Interviewer: A histidine on a loop marks this site on the target, a DUF4440 domain-containing protein from Tsukamurella.

The target sequence is: MADNAFDREFPEILGDGAPADRAAIIEFVAEVLEAQRIGSVPRVRTLFRDDAVWTTAHGRRLHGRAAIDGFLARTVRGSMQRGGAQYRVERILFVRPDVAAVSVRVRALGSDGAPLPGAPDSAPLYVLSKDDGAWRIVAAQSTAVFDDPAARQSRAG

The starting minibinder, 76 residues long, is: GLTPADNRVFDELEAIARRHRNPTAEEAVKRMRRALAARGGDRRYLRELRIAIVNHFLEAFGREVADEADRLFGQL

How are its mutants judged?

Designer: Each is compared with the reference, the best design so far. All structures and binding outcomes here are predictions, with no measurements behind them. At the start, binder helices 2 and 3 lie mostly against target loops.

Interviewer: What does isoleucine in place of the binder's Leu58 do?

Designer: Predicted binding is about unchanged. This helix 3 leucine rests on target Thr75 and Arg77. Isoleucine keeps only Thr75, while binder His56 gains target Pro120. A similar hydrophobic side chain seems to serve, but the reference stays.

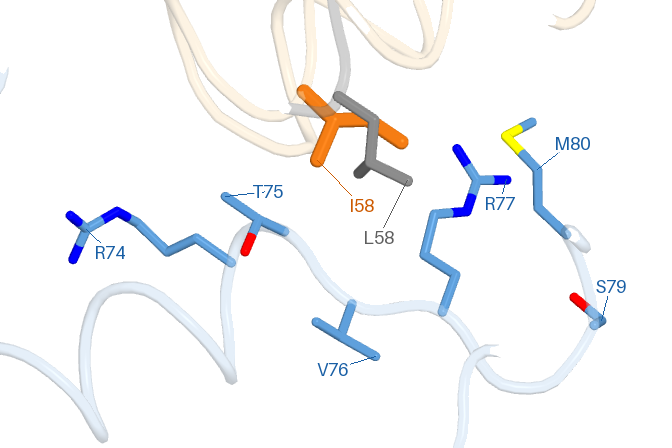
Isoleucine (orange) in place of Leu58 (gray), with target residues including Thr75 and Arg77 in blue. Each close-up shows one of several predicted models, with close polar atoms joined by dashes; the text counts only contacts that most of the models share.

Interviewer: And methionine in place of Gly62?

Designer: It ranks far lower. This loop glycine only grazes target Arg74, and the mutant has no reliable bound arrangement. The turn may need glycine's flexibility or small size.

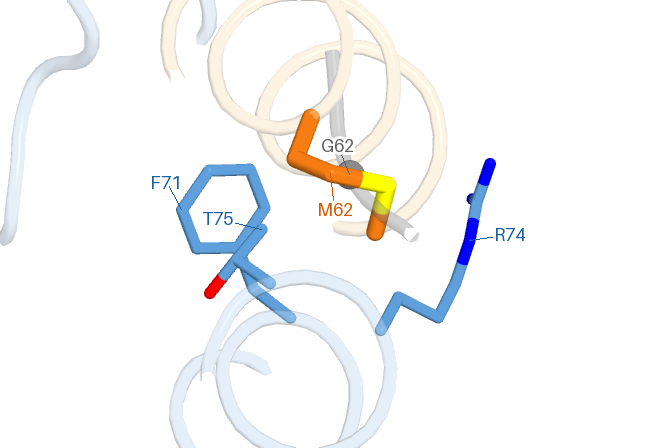
Methionine in place of Gly62, overlaid on the reference pose by target Phe71, Arg74 and Thr75.

Interviewer: What about isoleucine in place of Asn55 with glutamine in place of Leu58?

Designer: The pair is expected to reduce affinity. In helix 3, position 55 loses its faint contact with target Met80 and Gln81. Glutamine still meets target Thr75 and Arg77 and adds hydrogen bonds to both, but binder Arg31 and Met32 lose contacts with target Gly118. Neither edit can take the blame alone.

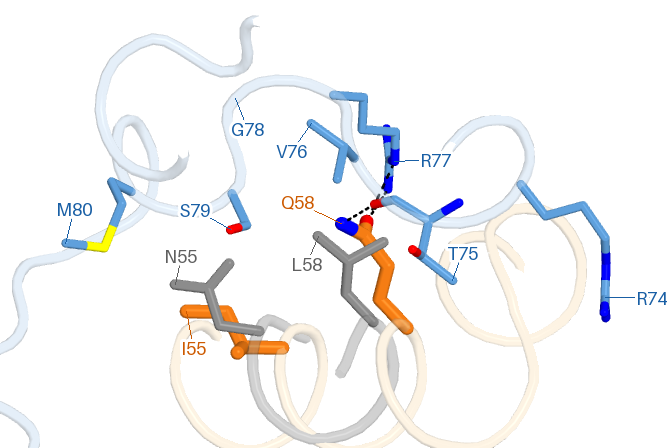
Glutamine in place of Leu58 and isoleucine in place of Asn55, with target Thr75, Arg77 and Met80.

Interviewer: How does histidine in place of Asn22 fare?

Designer: Predicted binding is greatly reduced. This loop asparagine leans on the target's histidine, His58, and the mutant cannot be placed with confidence. A ring may be too bulky where a compact amide fits.

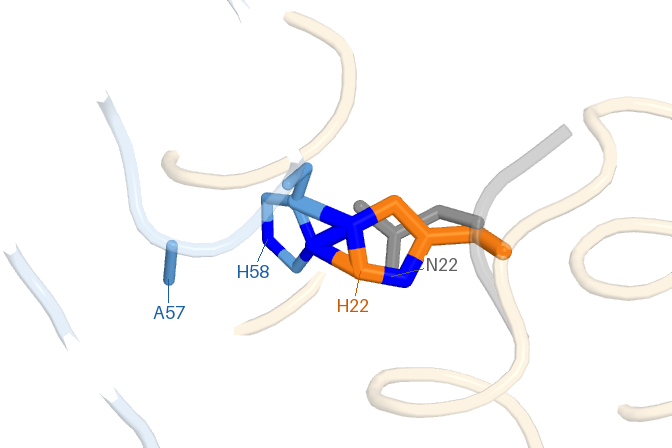
Histidine in place of Asn22, beside target Ala57 and His58.

Interviewer: Take isoleucine in place of Asn55, now with serine in place of Ala60.

Designer: That is predicted to be very damaging. Both helix 3 residues only brush the target, Asn55 at Met80 and Gln81, Ala60 at His58. No convincing complex emerges, and such light contacts do not explain why.

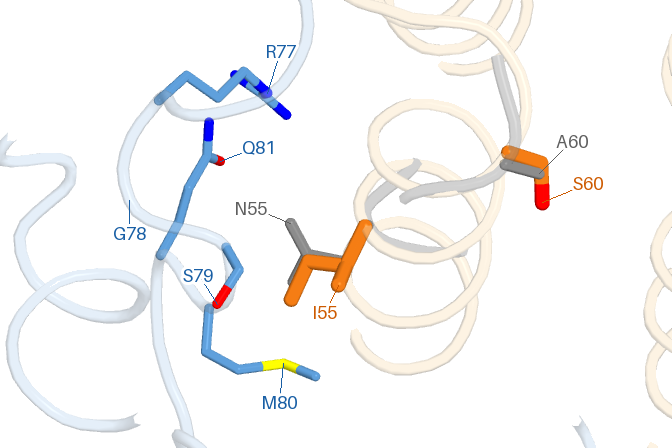
Isoleucine in place of Asn55 and serine in place of Ala60, overlaid on the reference pose with target Met80 and Gln81.

Interviewer: Proline in place of Ile51?

Designer: It is predicted to be tolerated. Proline meets target Arg82 as isoleucine does, although the binder loses contacts with target His58 and Gly118. Proline usually strains a helix, yet the ranking shows no clear cost in helix 3. The edit is not kept.

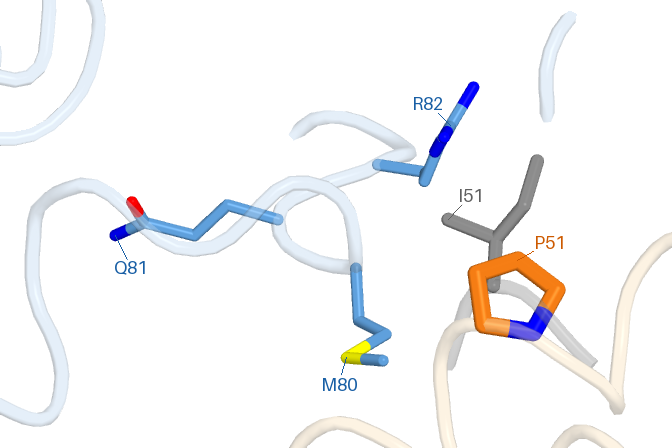
Proline in place of Ile51, near target Met80, Gln81 and Arg82.

Interviewer: What follows from glutamine in place of Met32?

Designer: The mutant ranks far lower. From helix 2, methionine lies across target Gly118 and Ala119, whereas glutamine leaves the docking uncertain. Those small residues probably offer a surface better covered by a nonpolar chain than by an amide.

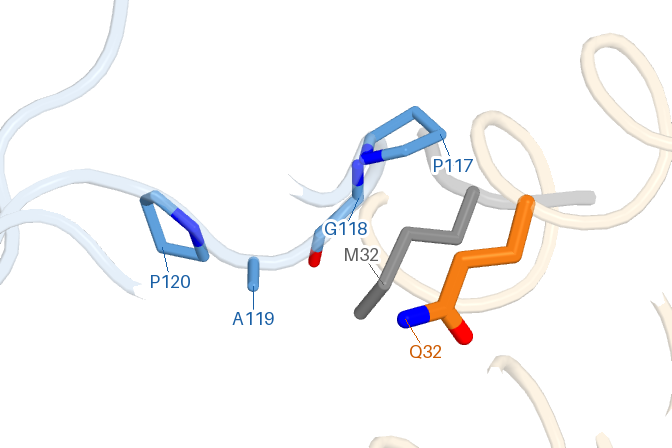
Glutamine in place of Met32, against target Pro117 through Pro120.

Interviewer: And histidine in place of Asn22 with aspartate in place of Leu49?

Designer: Predicted binding is sharply reduced, with no dependable pose. Leu49 in helix 3 sits against target Leu116, where a charge should be unwelcome. But the histidine already ranks far lower alone, so aspartate's share is unknown.

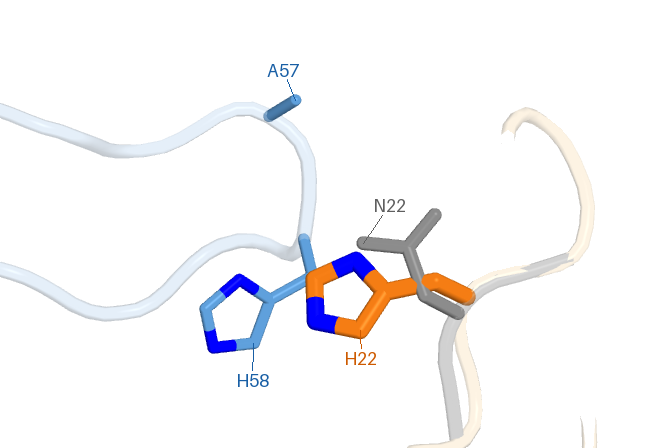
Histidine in place of Asn22, overlaid on the reference pose by target Ala57 and His58.

Interviewer: How about methionine in place of Arg44 with alanine in place of Glu59?

Designer: Together they rank lower. In helix 3, Arg44 has no lasting target contact and Glu59 just reaches target Phe71. The mutant's placement is uncertain, so the cause stays open.

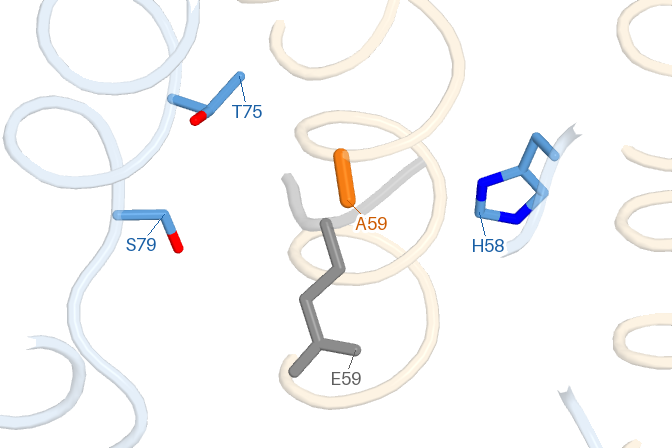
Alanine in place of Glu59, with target His58, Thr75 and Ser79.

Interviewer: Histidine in place of Arg63?

Designer: Predicted binding is essentially unchanged, and the reference stands. This helix 4 arginine skims target Arg74, Thr75 and Val76, and histidine skims only Arg74. Binder Arg31 also lets go of target Gly118, at no evident cost.

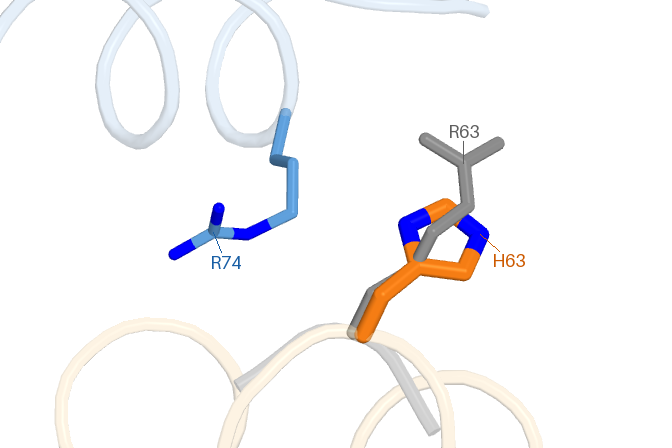
Histidine in place of Arg63 near target Arg74, with the old binder overlaid on the new pose.

Interviewer: What does glutamate in place of Asp67 do?

Designer: It is expected to enhance affinity, and this mutant becomes the reference. Neither acid makes steady target contact from helix 4, and binder Asn22 loses its contact with target His58, so the interface does not explain the gain. Glutamate's greater preference for helices might.

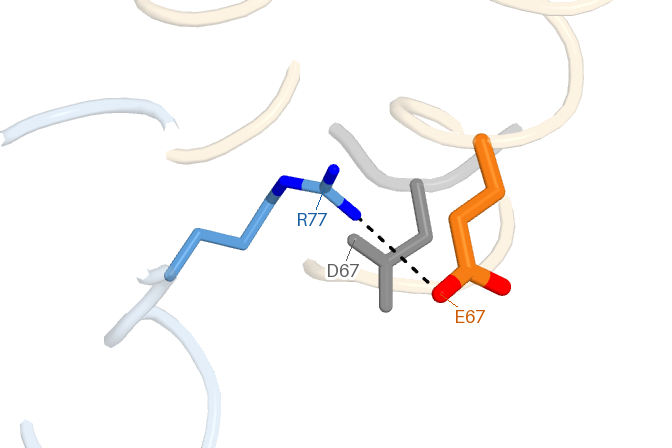
Glutamate in place of Asp67, with target Arg77.

Interviewer: On that background, arginine in place of Glu27 with aspartate in place of Glu48?

Designer: The pair ranks higher, and both edits are carried forward. Position 27 in helix 2 still rests on target Phe146. In helix 3, aspartate keeps glutamate's contacts with target Gly110, Ser111 and Leu116, including hydrogen bonds to the serine's side chain and backbone. Elsewhere, binder Arg63 gains a backbone hydrogen bond with target Arg74, and binder Ala66 and Glu67 reach target Met80. The binder may sit more snugly, though neither edit is isolated.

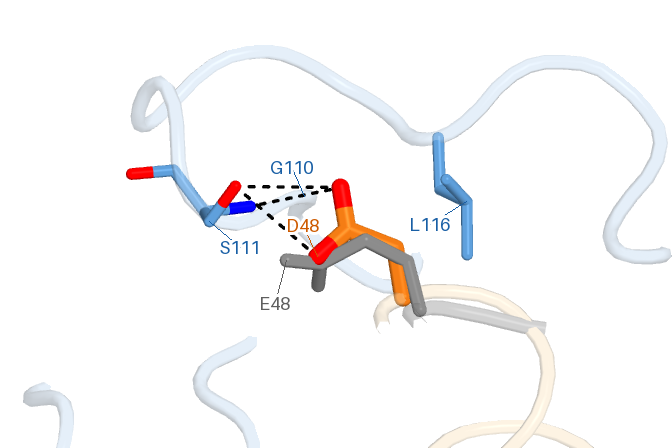
Aspartate in place of Glu48, beside target Gly110, Ser111 and Leu116.

Interviewer: Asparagine in place of Met32?

Designer: It is predicted to be severely damaging. Methionine now covers target Ala119 and Pro120, and asparagine yields no trustworthy complex. Both amides fare badly here, which suggests a need for hydrophobic packing.

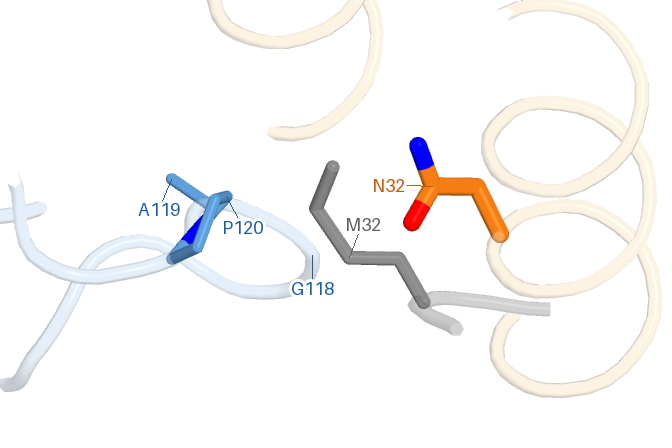
Asparagine in place of Met32, against target Gly118, Ala119 and Pro120.

Interviewer: And asparagine in place of Thr24?

Designer: Predicted binding is reduced. Threonine, early in helix 2, touches both His58 and Phe146 of the target. Asparagine keeps the phenylalanine and hydrogen bonds to the backbone of target Ala57, but loses the histidine. Fitting against both rings seems worth more than the new bond.

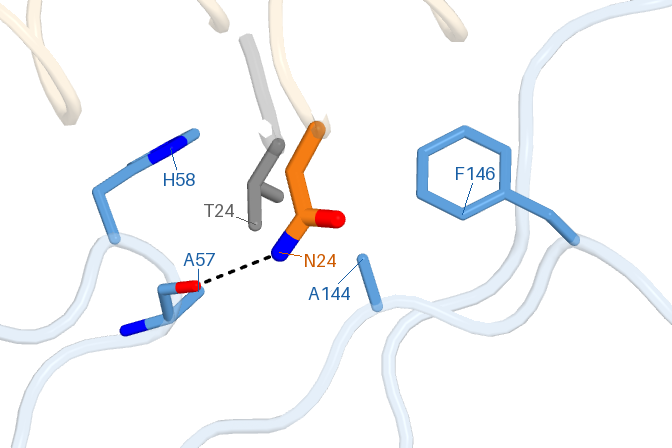
Asparagine in place of Thr24, among target Ala57, His58 and Phe146.

Interviewer: What happens with serine in place of Arg31?

Designer: Predicted binding is improved, giving a new reference. From helix 2, arginine hydrogen bonds to the target backbone at Gly118, Val145 and Phe146, and lies against Pro120 and Phe146. Serine keeps only the Gly118 bond, and binder Met32 and Tyr45 shed some contacts. In exchange, binder Ala35, His56 and Glu59 settle on target Pro117, Pro120 and Phe71, respectively. A small side chain may let the helices seat better.

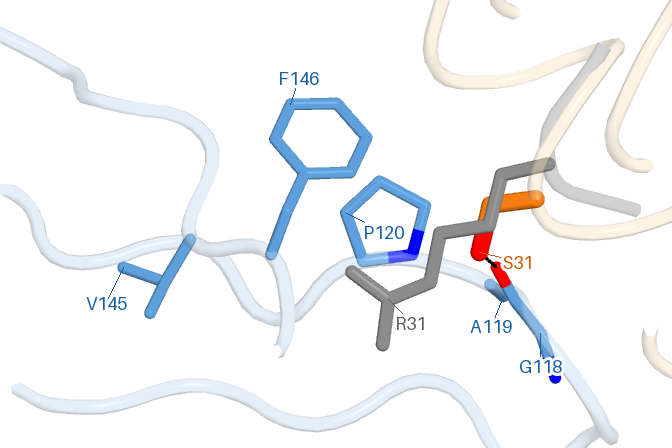
Serine in place of Arg31, with target Gly118, Pro120, Val145 and Phe146.

Interviewer: What about glutamine in place of Leu58 by itself?

Designer: It ranks far lower. Glutamine stays on target Thr75 and adds a hydrogen bond to its backbone, while binder Tyr45 regains contacts with target Leu116 and Pro117. Since isoleucine is tolerated earlier, this position probably prefers hydrocarbon, and the bond may not repay stripping water from an amide.

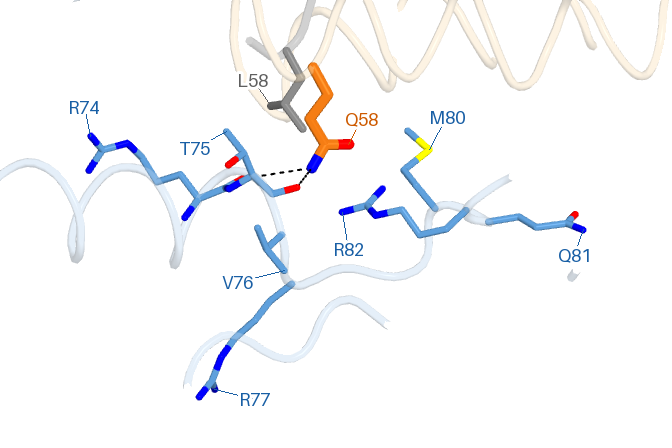
Glutamine in place of Leu58, near target Thr75, Arg77 and Met80.

Interviewer: Glutamate in place of Arg27, with glutamine in place of Glu59?

Designer: Predicted binding is about unchanged, so neither is kept. Position 27 holds target Phe146 with either charge. Glutamine retains target Phe71 but drops a backbone hydrogen bond to target Arg60, and binder Arg47 comes near the like-charged target Arg82. Neither edited charge looks essential, unless the effects cancel.

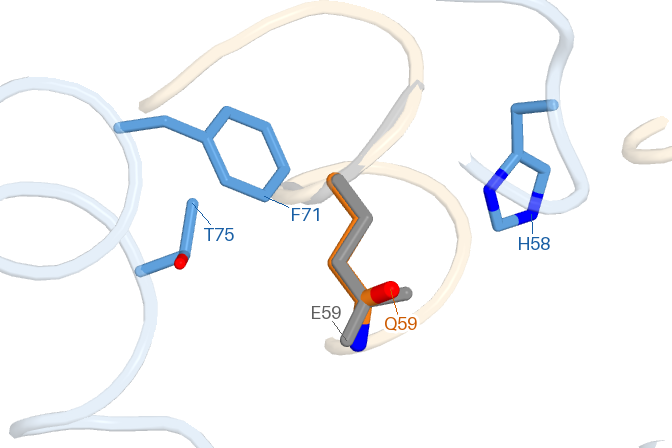
Glutamine in place of Glu59, with target His58, Phe71 and Thr75.

Interviewer: How does lysine in place of Asp48 do?

Designer: It is expected to reduce affinity greatly. Lysine keeps target Leu116 and forms a salt bridge with target Asp112, but gives up Gly110 and the hydrogen bonds to Ser111. Binder Ala35 also leaves target Pro117. Either acid can accept hydrogen bonds from that serine and lysine's side chain cannot, which likely outweighs the salt bridge.

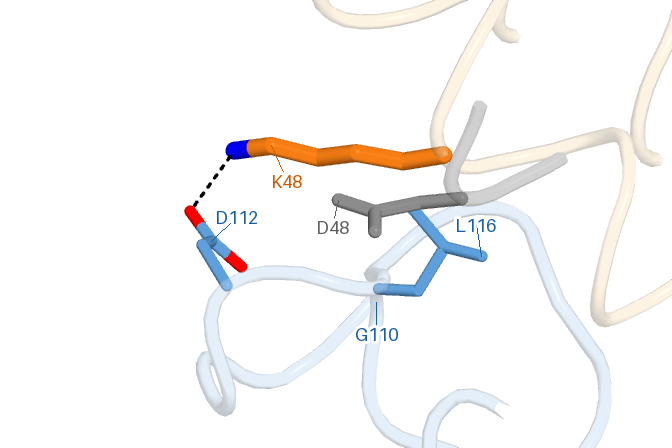
Lysine in place of Asp48 by target Gly110, Asp112 and Leu116, with the old binder overlaid on the new pose.

Interviewer: And isoleucine in place of Ala60?

Designer: It is predicted to be highly damaging. Alanine nestles against target His58. Isoleucine still touches it and adds a backbone hydrogen bond, but the binder shifts, and its Asn22, Thr24 and His56 each lose an interaction with that histidine. The extra bulk seems to push them away.

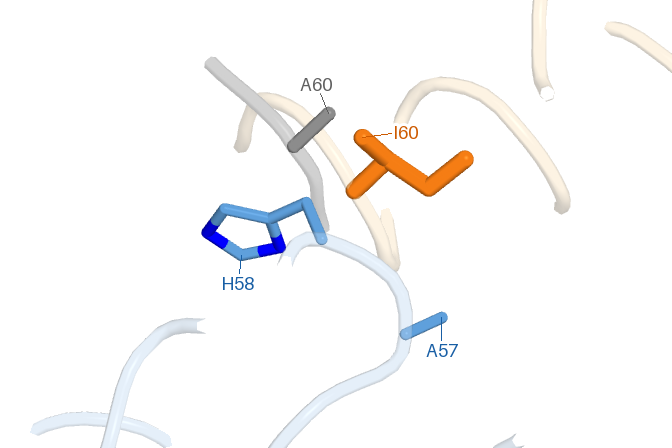
Isoleucine in place of Ala60, beside target Ala57 and His58.

Interviewer: Which design ranks highest overall?

Designer: The one carrying Arg27, Ser31, Asp48 and Glu67. It ranks far above the start, and its interface is predicted with confidence.

Its sequence is: GLTPADNRVFDELEAIARRHRNPTAERAVKSMRRALAARGGDRRYLRDLRIAIVNHFLEAFGREVAEEADRLFGQL

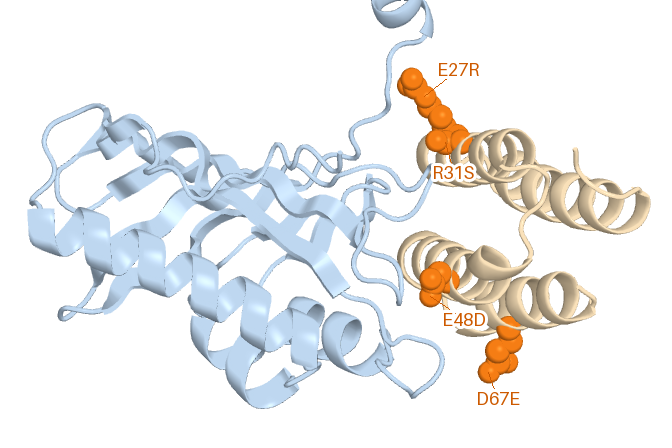
The final complex, with the target pale blue, the binder pale orange and side chains that differ from the start as orange spheres.

Interviewer: So what does this target want from a binder?

Designer: The predictions favor a close fit around target His58, made by binder Asn22, Thr24, His56 and a small Ala60. Binder Thr24, Ala28 and a long side chain at 27 cover target Phe146. Along the target loop from Leu116 to Pro120, they favor hydrophobic Met32 and a small serine at 31, with binder Tyr45 and Leu49 packing alongside. Binder position 48 does best with an acid that hydrogen bonds to target Ser111, and position 58 with leucine or isoleucine against target Thr75. Away from the main contacts, they favor the binder's Gly62 and Glu67.

They argue against added bulk at binder positions 22, 60 and 62, amides at 24, 32 and 58, and lysine at 48. In these models, a new hydrogen bond or salt bridge is a poor trade for a side chain that already fits.